# Side-chain swaps in an antibody Fv against a DUF2283 protein

The site on this bacterial DUF2283 domain-containing protein posed a mixed chemical problem. Its strands offered tyrosine rings, a lysine and backbone groups open to hydrogen bonding, while the adjoining loops presented prolines and branched hydrocarbon side chains. A binder had to cover the nonpolar surfaces without leaving the polar groups buried and unpaired. All structures and binding effects described here are a model's predictions, not measurements.

Target sequence: MYPENSKTNVVINYDKKNDILYVSFGPPRPSYSVAEIDDVFIMKDIVTQEYSGLKILDFLERLNDGSLRDLNLPFCFDFEELEREFKRNCNCNSNN

Starting antibody variable fragment (Fv): VH: QVQLVQSGAEVKKPGASVKVSCKASGYTITDYLLSWVRQAPGQGLEWMGVIINPDNTLYAQKLQGRVTMTTDTSTSTAYMELRSLRSDDTAVYYCARLTYKGLDVWGQGTTVTVSS VL: DIQMTQSPSSLSASVGDRVTITCRASEDVFEWLSWYQQKPGKAPKLLIYAADDLETGVPSRFSGSGSGTDFTLTISSLQPEDFATYYCQQWNNLTTFGQGTKLEIK

Backbone model:
């Protein structure tokens, strides 16, 4: 189940060196990978066993070819919103 | 007072098995996860695994197939069994409670010596 | 697997010195890094969690800092009881320990 309440906070962190996007459902939490779908790792909180986020390899490549939107996750996730948020933050965060 | 108390030292021959116990007191053992860590003489800490629930146990890849971790809730005791022992399994074995802080409470350690 | 590399592997210092130990992760571990102290013959003891939060009972001369891939443990004024081996541990993808840093009296 995607962690849902009336306001779901998704936190993104981009590792530019490795081209990995980390998507956290709420604050980042101690985690492990329970599944991999096309180089997207589905993460769970090791303590609570709730889904904690996604680890997306080769993120810029996947952003450019649109392949993230076709993933069959075990929960609902708005990749279109994720991509919009990244592009907005990428223009700002590239100067940091 | 939260405590983890482990079973005593063991001396084993290569090819044998060892089962180390870890008794929890001062908290309900099923409220937190329990992990196992070992340390060979003069070496660093090596994570061995954790039991999430009876159907989901995470073991270090190096030990996969040789280790079994279980919990007996009626006695508040966790167990780690390591099979097909080799001389490089000689180490101090620790149980430790897993929380968001990491391993916040540790057992006193159990020395396992594997020698012919 | 996320590799954790500590520097230095060992160091000698005097009582009263400021000591700094570093830990580097092979990929982003955010703030999910713990520091442990281990004295000979004893189990490790949690010092710092979430990179910079002191565990209950840990003296204020210990501090942690960093996020992402680079982390630092600092002892501001070394005491005799601080001579020990220190380990970092990440919790962002399962867990891995650093190889340890042995702090010895000079």
């Amino acid at each position: 189940m995607y962690p849902e309440n009336s306001k779901t906070n998704v936190v993104i962190n981009y590792d530019k060196k490795n081209d990995i996007l980390y998507v956290s459902f709420g604050p980042p939490r101690p985690s492990y990978s329970v599944a991999e779908i096309d180089d997207v790792f589905i993460m769970k909180d090791i303590v609570t066993q709730e889904y904690s986020g996604l680890k997306i390899l080769d993120f810029l490549e996947r952003l450019n070819d649109g392949s993230l939107r076709d993933l069959n996750l075990p929960f609902c996730f708005d990749f279109e919103e994720l991509e919009r948020e990244f592009k907005r933050n990428c223009n700002c965060n590239s100067n940091n | 007072q939260v405590q983890l108390v482990q079973s005593g030292a063991e001396v084993k021959k290569p090819g044998a098995s060892v089962k180390v116990s870890c008794k929890a007191s001062g908290y309900t053992i099923t409220d937190y996860l329990l992990s196992w860590v070992r340390q060979a003489p003069g070496q660093g800490l090596e994570w061995m695994g954790v039991i999430i629930n009876p159907d989901n146990t995470l073991y270090a890849q190096k030990l996969q197939g040789r280790v079994t971790m279980t919990t007996d809730t009626s006695t508040s005791t966790a167990y780690m069994e390591l099979r097909s022992l080799r001389s490089d399994d000689t180490a101090v074995y620790y149980c430790a409670r897993l929380t968001y802080k990491g391993l916040d409470v540790w057992g006193q350690g159990t020395t396992v010596t594997v020698s012919s | 697997d996320i590799q954790m590399t500590q520097s230095p592997s060992s160091l000698s210092a005097s009582v009263g010195d400021r000591v700094t130990i570093t830990c580097r992760a092979s990929e982003d571990v955010f703030e999910w890094l713990s520091w442990y102290q281990q004295k000979p013959g004893k189990a490790p003891k949690l010092l710092i969690y979430a990179a910079d939060d002191l565990e209950t009972g840990v003296p204020s001369r210990f501090s942690g800092s960093g996020s992402g891939t680079d982390f630092t443990l600092t002892i501001s004024s070394l005491q005799p009881e601080d001579f020990a081996t220190y380990y970092c541990q990440q919790w962002n993808n399962l867990t891995t320990f650093g190889q340890g840093t042995k702090l010895e009296i000079k």

Numbering runs sequentially along each chain. Binder residues are labelled heavy or light, and all others belong to the target. Each mutant was compared with the parent, meaning the best design up to that point.

## The heavy-chain contacts and the base of CDR-L3

The first mutant carried heavy L58T in CDR-H2, where the leucine had rested against target Tyr32. The swap probably left the binder holding the target less tightly, according to the prediction, and was discarded. No reliable complex was obtained, so the threonine's contacts were unknown. A shorter, more polar side chain may have covered the tyrosine ring poorly.

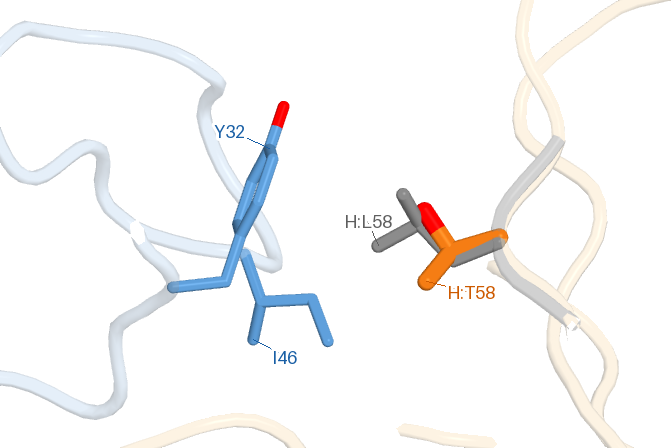
Heavy L58T is laid onto the parent's pose near target Tyr32 and Ile46, with the old side chain gray, the new one orange and target residues blue. In every panel, a dashed line is a polar contact in that particular model; the description keeps to bonds found in a majority of the models.

The next mutant combined heavy L98Y in CDR-H3 with light W91M in CDR-L3. Heavy Leu98 had touched target Ile46, and light Trp91 had formed a backbone-to-backbone hydrogen bond with Ser31. Predicted affinity was greatly improved, and this mutant became the parent. Heavy Tyr98 kept the Ile46 contact, while light Met91 only grazed Pro30 and Ser31. Light Asn92 now bonded to the Ser31 backbone, and heavy Ile52 gained contacts with Tyr32 and Ile46. Closer packing around Ile46 was a plausible explanation, but this mutant alone could not separate the two swaps.

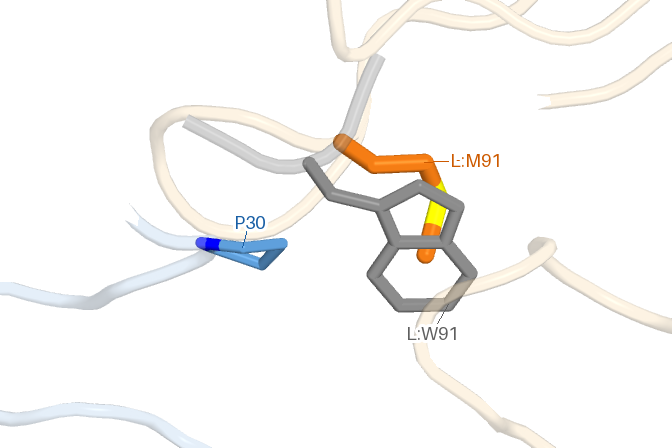
Light W91M is shown beside target Pro30.

Heavy Y98L then returned the tyrosine on Ile46 to leucine, with light Met91 retained. This change sharply decreased the binder's computed affinity, and the parent was kept. The leucine made no consistent contact with the target, heavy Ile52 lost Ile46, and light Asn92 lost its bond to Ser31. The reversal isolated heavy Tyr98 as an important part of the preceding gain, perhaps because its ring filled space that leucine could not.

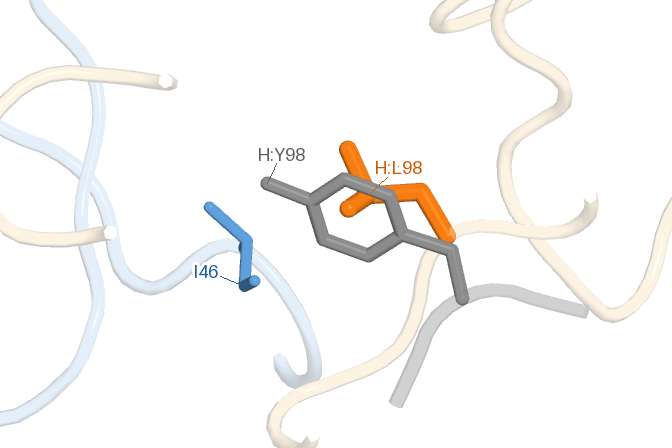
Heavy Y98L is shown beside target Ile46.

Heavy Y98V was paired with light F30T in CDR-L1. The tyrosine had lain against Ile46, and the phenylalanine against Asn13, Tyr22 and Pro28. Together the swaps greatly weakened predicted binding and were dropped. Heavy Val98 scarcely reached Ile46, and light Thr30 retained only Pro28. Heavy Ile52 lost Ile46 and Gln49, and heavy Asn56 lost its hydrogen bond to Tyr32. New light-chain hydrogen bonds to Asn13, Ser31 and Ser33 evidently did not compensate for removing two aromatic rings, although the cost of each removal was unresolved.

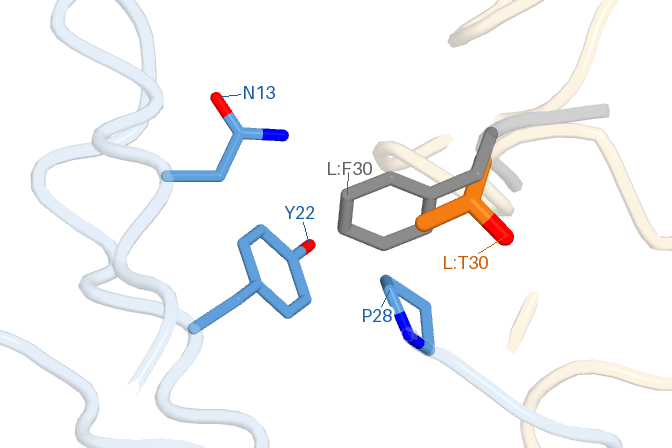
Light F30T is shown with target Asn13, Tyr22 and Pro28.

Heavy L33A, in CDR-H1, and heavy Y98T together replaced two residues that contacted Ile46. The resulting binder was expected to hold the target far less tightly and was not retained. The model could not place it with confidence. Shrinking both side chains presumably left Ile46 poorly covered, but neither swap could be blamed individually.

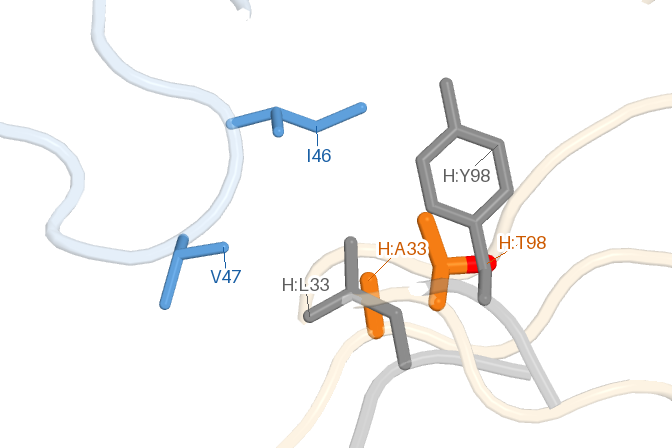
Heavy L33A and heavy Y98T are shown near target Ile46 and Val47.

## Around the Ser31–Ser33 strand

Light L94F altered a CDR-L3 leucine that bonded to Ser31 through its backbone and lay against Tyr32. Modelled affinity was severely compromised, so the leucine stayed. The phenylalanine preserved both interactions, and light Met91 and Asn93 even gained contacts. However, heavy Ile52 lost Ile46, and the hydrogen bonds from heavy Asn56 to Tyr32 and light Asn92 to Ser31 disappeared. The larger ring may have disturbed the fit of its neighbours, though its own contacts did not explain the loss.

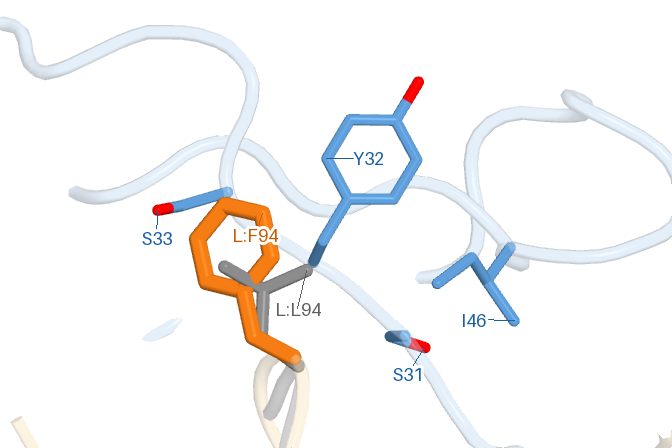
Light L94F is shown with target Ser31, Tyr32, Ser33 and Ile46.

Heavy I52V in CDR-H2 was combined with light N93F in CDR-L3. The isoleucine had spanned Tyr32, Ile46 and Gln49, whereas the asparagine had only brushed Ser31, Tyr32, Ser33, Met43 and Lys55. The pair markedly decreased predicted affinity and was discarded. Heavy Val52 reached only Tyr32. Light Phe93 settled against Phe41, Met43 and Lys55, but light Leu94 lost its packing on Tyr32. The shortened heavy-chain residue, the bulky light-chain ring or both could have been responsible.

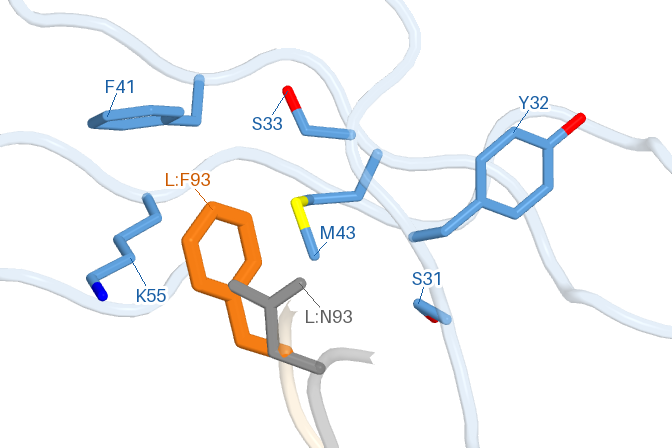
Light N93F is shown with target Ser31, Tyr32, Ser33, Phe41, Met43 and Lys55.

Heavy L58S and heavy Y98S put serines in place of the leucine on Tyr32 and the tyrosine on Ile46. These swaps weakened computed binding by a wide margin, and the parent stood. No dependable binding orientation emerged. Their effects could not be separated, but the result was consistent with earlier mutants in which smaller residues had fared poorly at these positions.

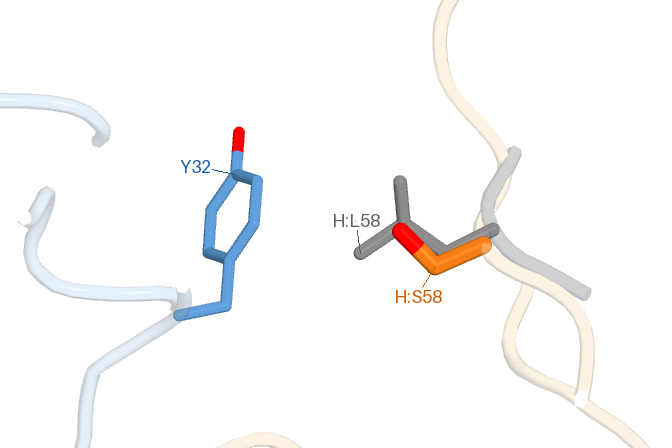
Heavy L58S is laid onto the parent's pose beside target Tyr32.

## CDR-L1 and the heavy-chain loops

Light D28E lengthened an acidic CDR-L1 residue that touched target Tyr22. The model suggested that the swap left the binder holding the target more tightly, and this mutant became the parent. The glutamate also lay against Tyr22, with no new partner. Its extra methylene may have allowed a better fit on the ring while preserving the charge, but the contacts alone did not account for the gain.

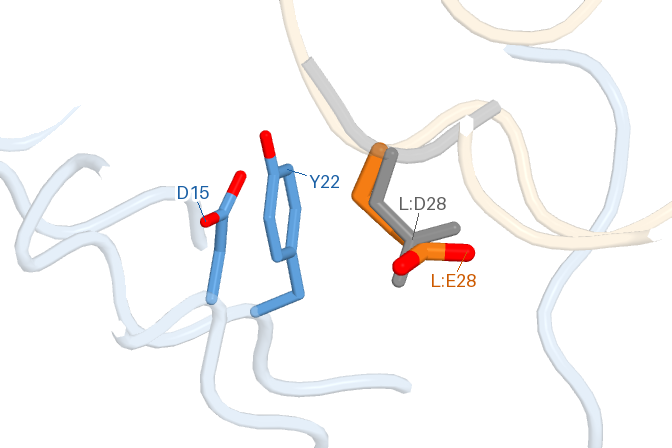
Light D28E is shown with target Asp15 and Tyr22.

Heavy L33D replaced a leucine on Ile46 with aspartate, this time with no accompanying swap. Predicted affinity was heavily compromised, and the swap was rejected. The binder's position on the target was too uncertain to assign contacts. A carboxylate is costly to bury against hydrocarbon, and the loss of leucine's nonpolar bulk would also fit the earlier mutant containing heavy L33A.

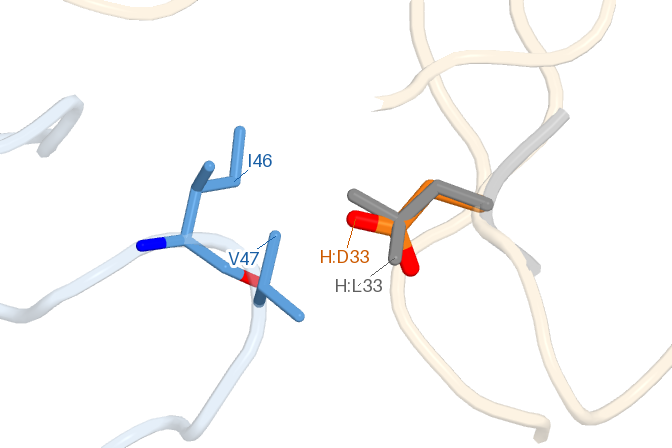
Heavy L33D is laid onto the parent's pose near target Ile46 and Val47.

Heavy Y98L was tested again, removing the ring from Ile46 in the parent that now carried light Glu28. The change greatly decreased expected affinity, so the tyrosine remained. This time the leucine did contact Ile46, and light Trp32 and Met91 gained interactions around Pro28, Pro30 and Ser31. Yet heavy Ile52 again lost Ile46, and the hydrogen bonds from heavy Asn56 to Gln49 and light Asn92 to Ser31 were lost. Merely touching Ile46 thus seemed insufficient, and the tyrosine may also have supported the surrounding packing.

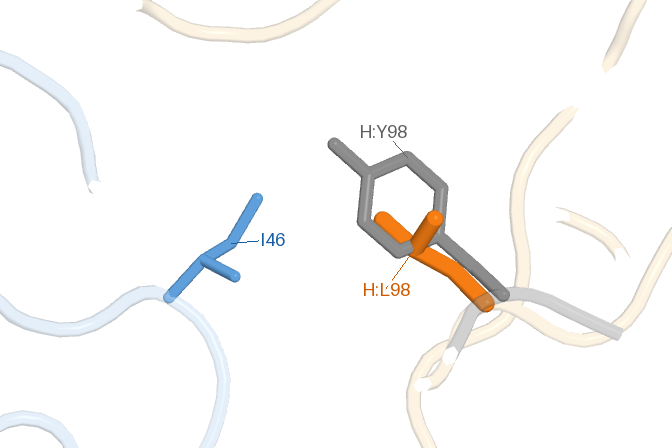
Heavy Y98L is shown next to target Ile46.

Heavy N56L exchanged a CDR-H2 asparagine that hydrogen-bonded to Tyr32 and Gln49. The swap left predicted binding essentially unchanged and was not carried forward. The leucine made only glancing contact with those residues. The hydrogen bonds apparently contributed little, as can happen when water is an equally good partner for the polar groups involved.

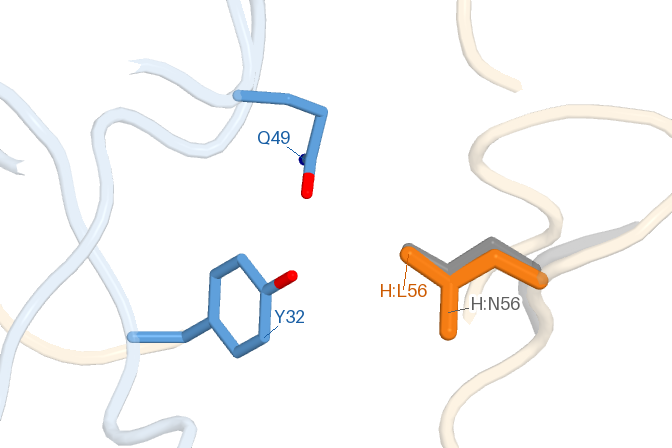
Heavy N56L is shown with target Tyr32 and Gln49.

## The Pro28–Pro30 loop and its surroundings

Light W32V replaced a CDR-L1 tryptophan that hydrogen-bonded to the Pro28 backbone and lay against Arg29 and Pro30. The binder was predicted to hold the target more tightly, and this mutant became the parent. The valine contacted Pro28, Arg29 and Pro30. Light Glu27 gained packing on Tyr22, and light Glu28 both packed against Asn13 and hydrogen-bonded to it. The smaller side chain may have let CDR-L1 sit closer to the target's strands. The gain came despite losing the tryptophan's hydrogen bond and those of heavy Asn56 and light Asn92, suggesting that none was essential.

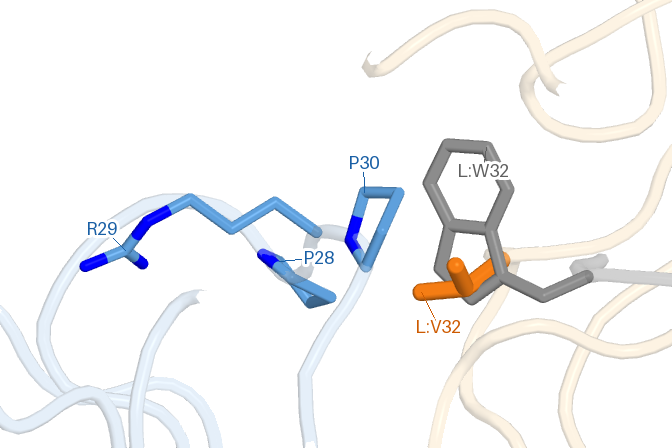
Light W32V is shown with target Pro28, Arg29 and Pro30.

Light N93Q extended a CDR-L3 asparagine that by now bonded to the Ser33 backbone and touched Met43. Computed affinity was effectively unaltered, and the asparagine was kept. The glutamine retained Met43 but not the hydrogen bond, and light Glu27 lost its packing on Tyr22. Neither lost interaction appeared to matter much on balance.

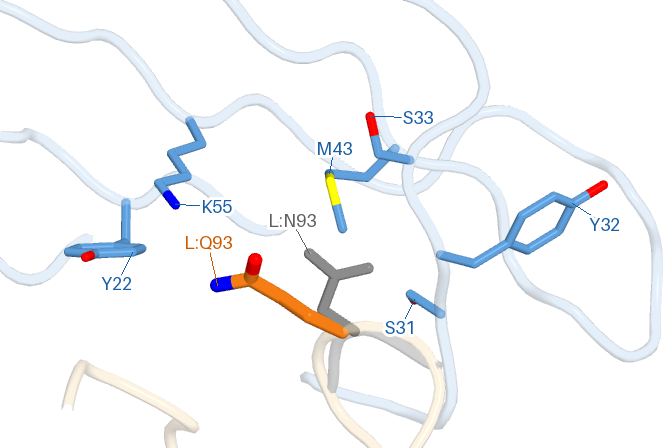
Light N93Q is shown with target Tyr22, Ser31, Tyr32, Ser33, Met43 and Lys55.

Light N93D placed a negative charge at the same position, beside Ser33 and Met43. This change did not appreciably alter modelled affinity and was not adopted. The aspartate preserved both interactions and added a salt bridge to Lys55. The cost of stripping water from the charged groups may have offset the attraction, particularly as light Glu27 already paired with that lysine.

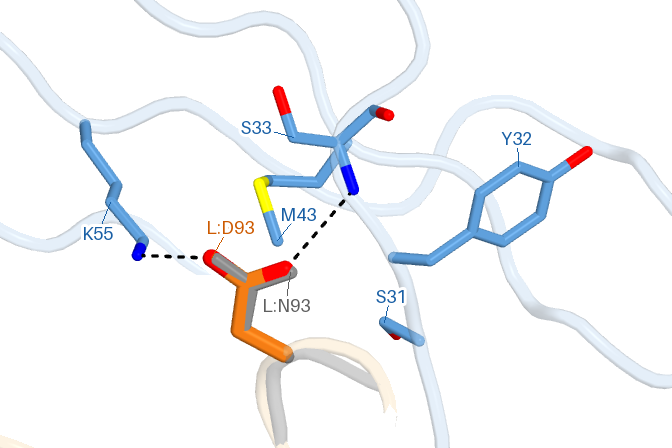
Light N93D is shown with target Ser31, Tyr32, Ser33, Met43 and Lys55.

Heavy Y100F removed the hydroxyl from a CDR-H3 tyrosine resting on Pro30. The swap left expected binding about the same, and the parent was retained. The phenylalanine touched Pro30 and Val47 only lightly, and light Glu27 lost its packing on Tyr22. The hydroxyl had bonded to Asp45 in the starting design but no longer did so in the parent, which may explain why it was dispensable.

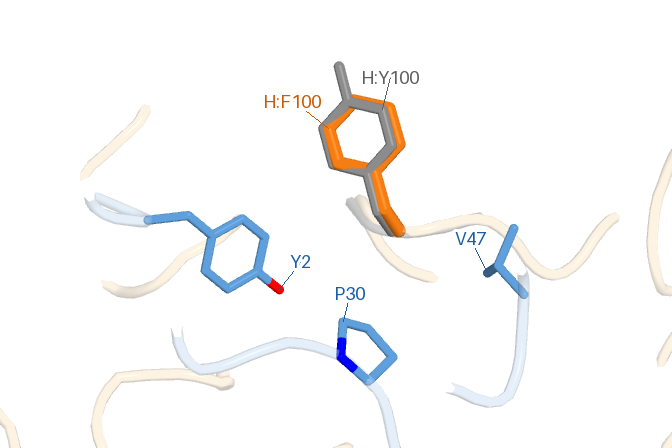
Heavy Y100F is shown with target Tyr2, Pro30 and Val47.

## What the target asks of a binder

The best design carried heavy L98Y together with light D28E, W32V and W91M. It was predicted to bind far more strongly than the starting Fv, with a confidently modelled interface.

Final sequence: VH: QVQLVQSGAEVKKPGASVKVSCKASGYTITDYLLSWVRQAPGQGLEWMGVIINPDNTLYAQKLQGRVTMTTDTSTSTAYMELRSLRSDDTAVYYCARYTYKGLDVWGQGTTVTVSS VL: DIQMTQSPSSLSASVGDRVTITCRASEEVFEVLSWYQQKPGKAPKLLIYAADDLETGVPSRFSGSGSGTDFTLTISSLQPEDFATYYCQQMNNLTTFGQGTKLEIK

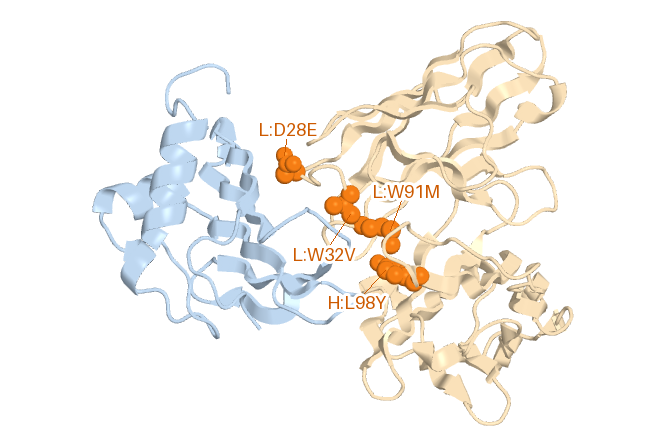
The whole final complex is shown with the target pale blue, the binder pale orange and the side chains that differ from the start as orange spheres.

The predictions favored substantial nonpolar cover over target Ile46 and Tyr32. Ile46 was best served by tyrosine at heavy 98 and leucine at heavy 33, and Tyr32 by leucines at heavy 58 and light 94. Heavy Ile52 bridged both target residues, although it was never swapped alone.

Along CDR-L1, the predictions favored glutamate at light 28 beside Asn13 and Tyr22, and a compact valine at light 32 against the proline-rich loop. Light Phe30 lay across the strands and Pro28, light Glu27 paired with Lys55, and light Met91 and Leu94 bonded to the Ser31 backbone, but the individual value of these contacts was not established. Heavy 56 tolerated leucine, heavy 100 phenylalanine, and light 93 glutamine or aspartate, all without predicted gain.

The changes to avoid, on these predictions, were smaller side chains at heavy 58 or 98, an acid at heavy 33, and a bulky ring at light 94. Side-chain fit on the nonpolar patches appeared to count for more than additional hydrogen bonds or salt bridges.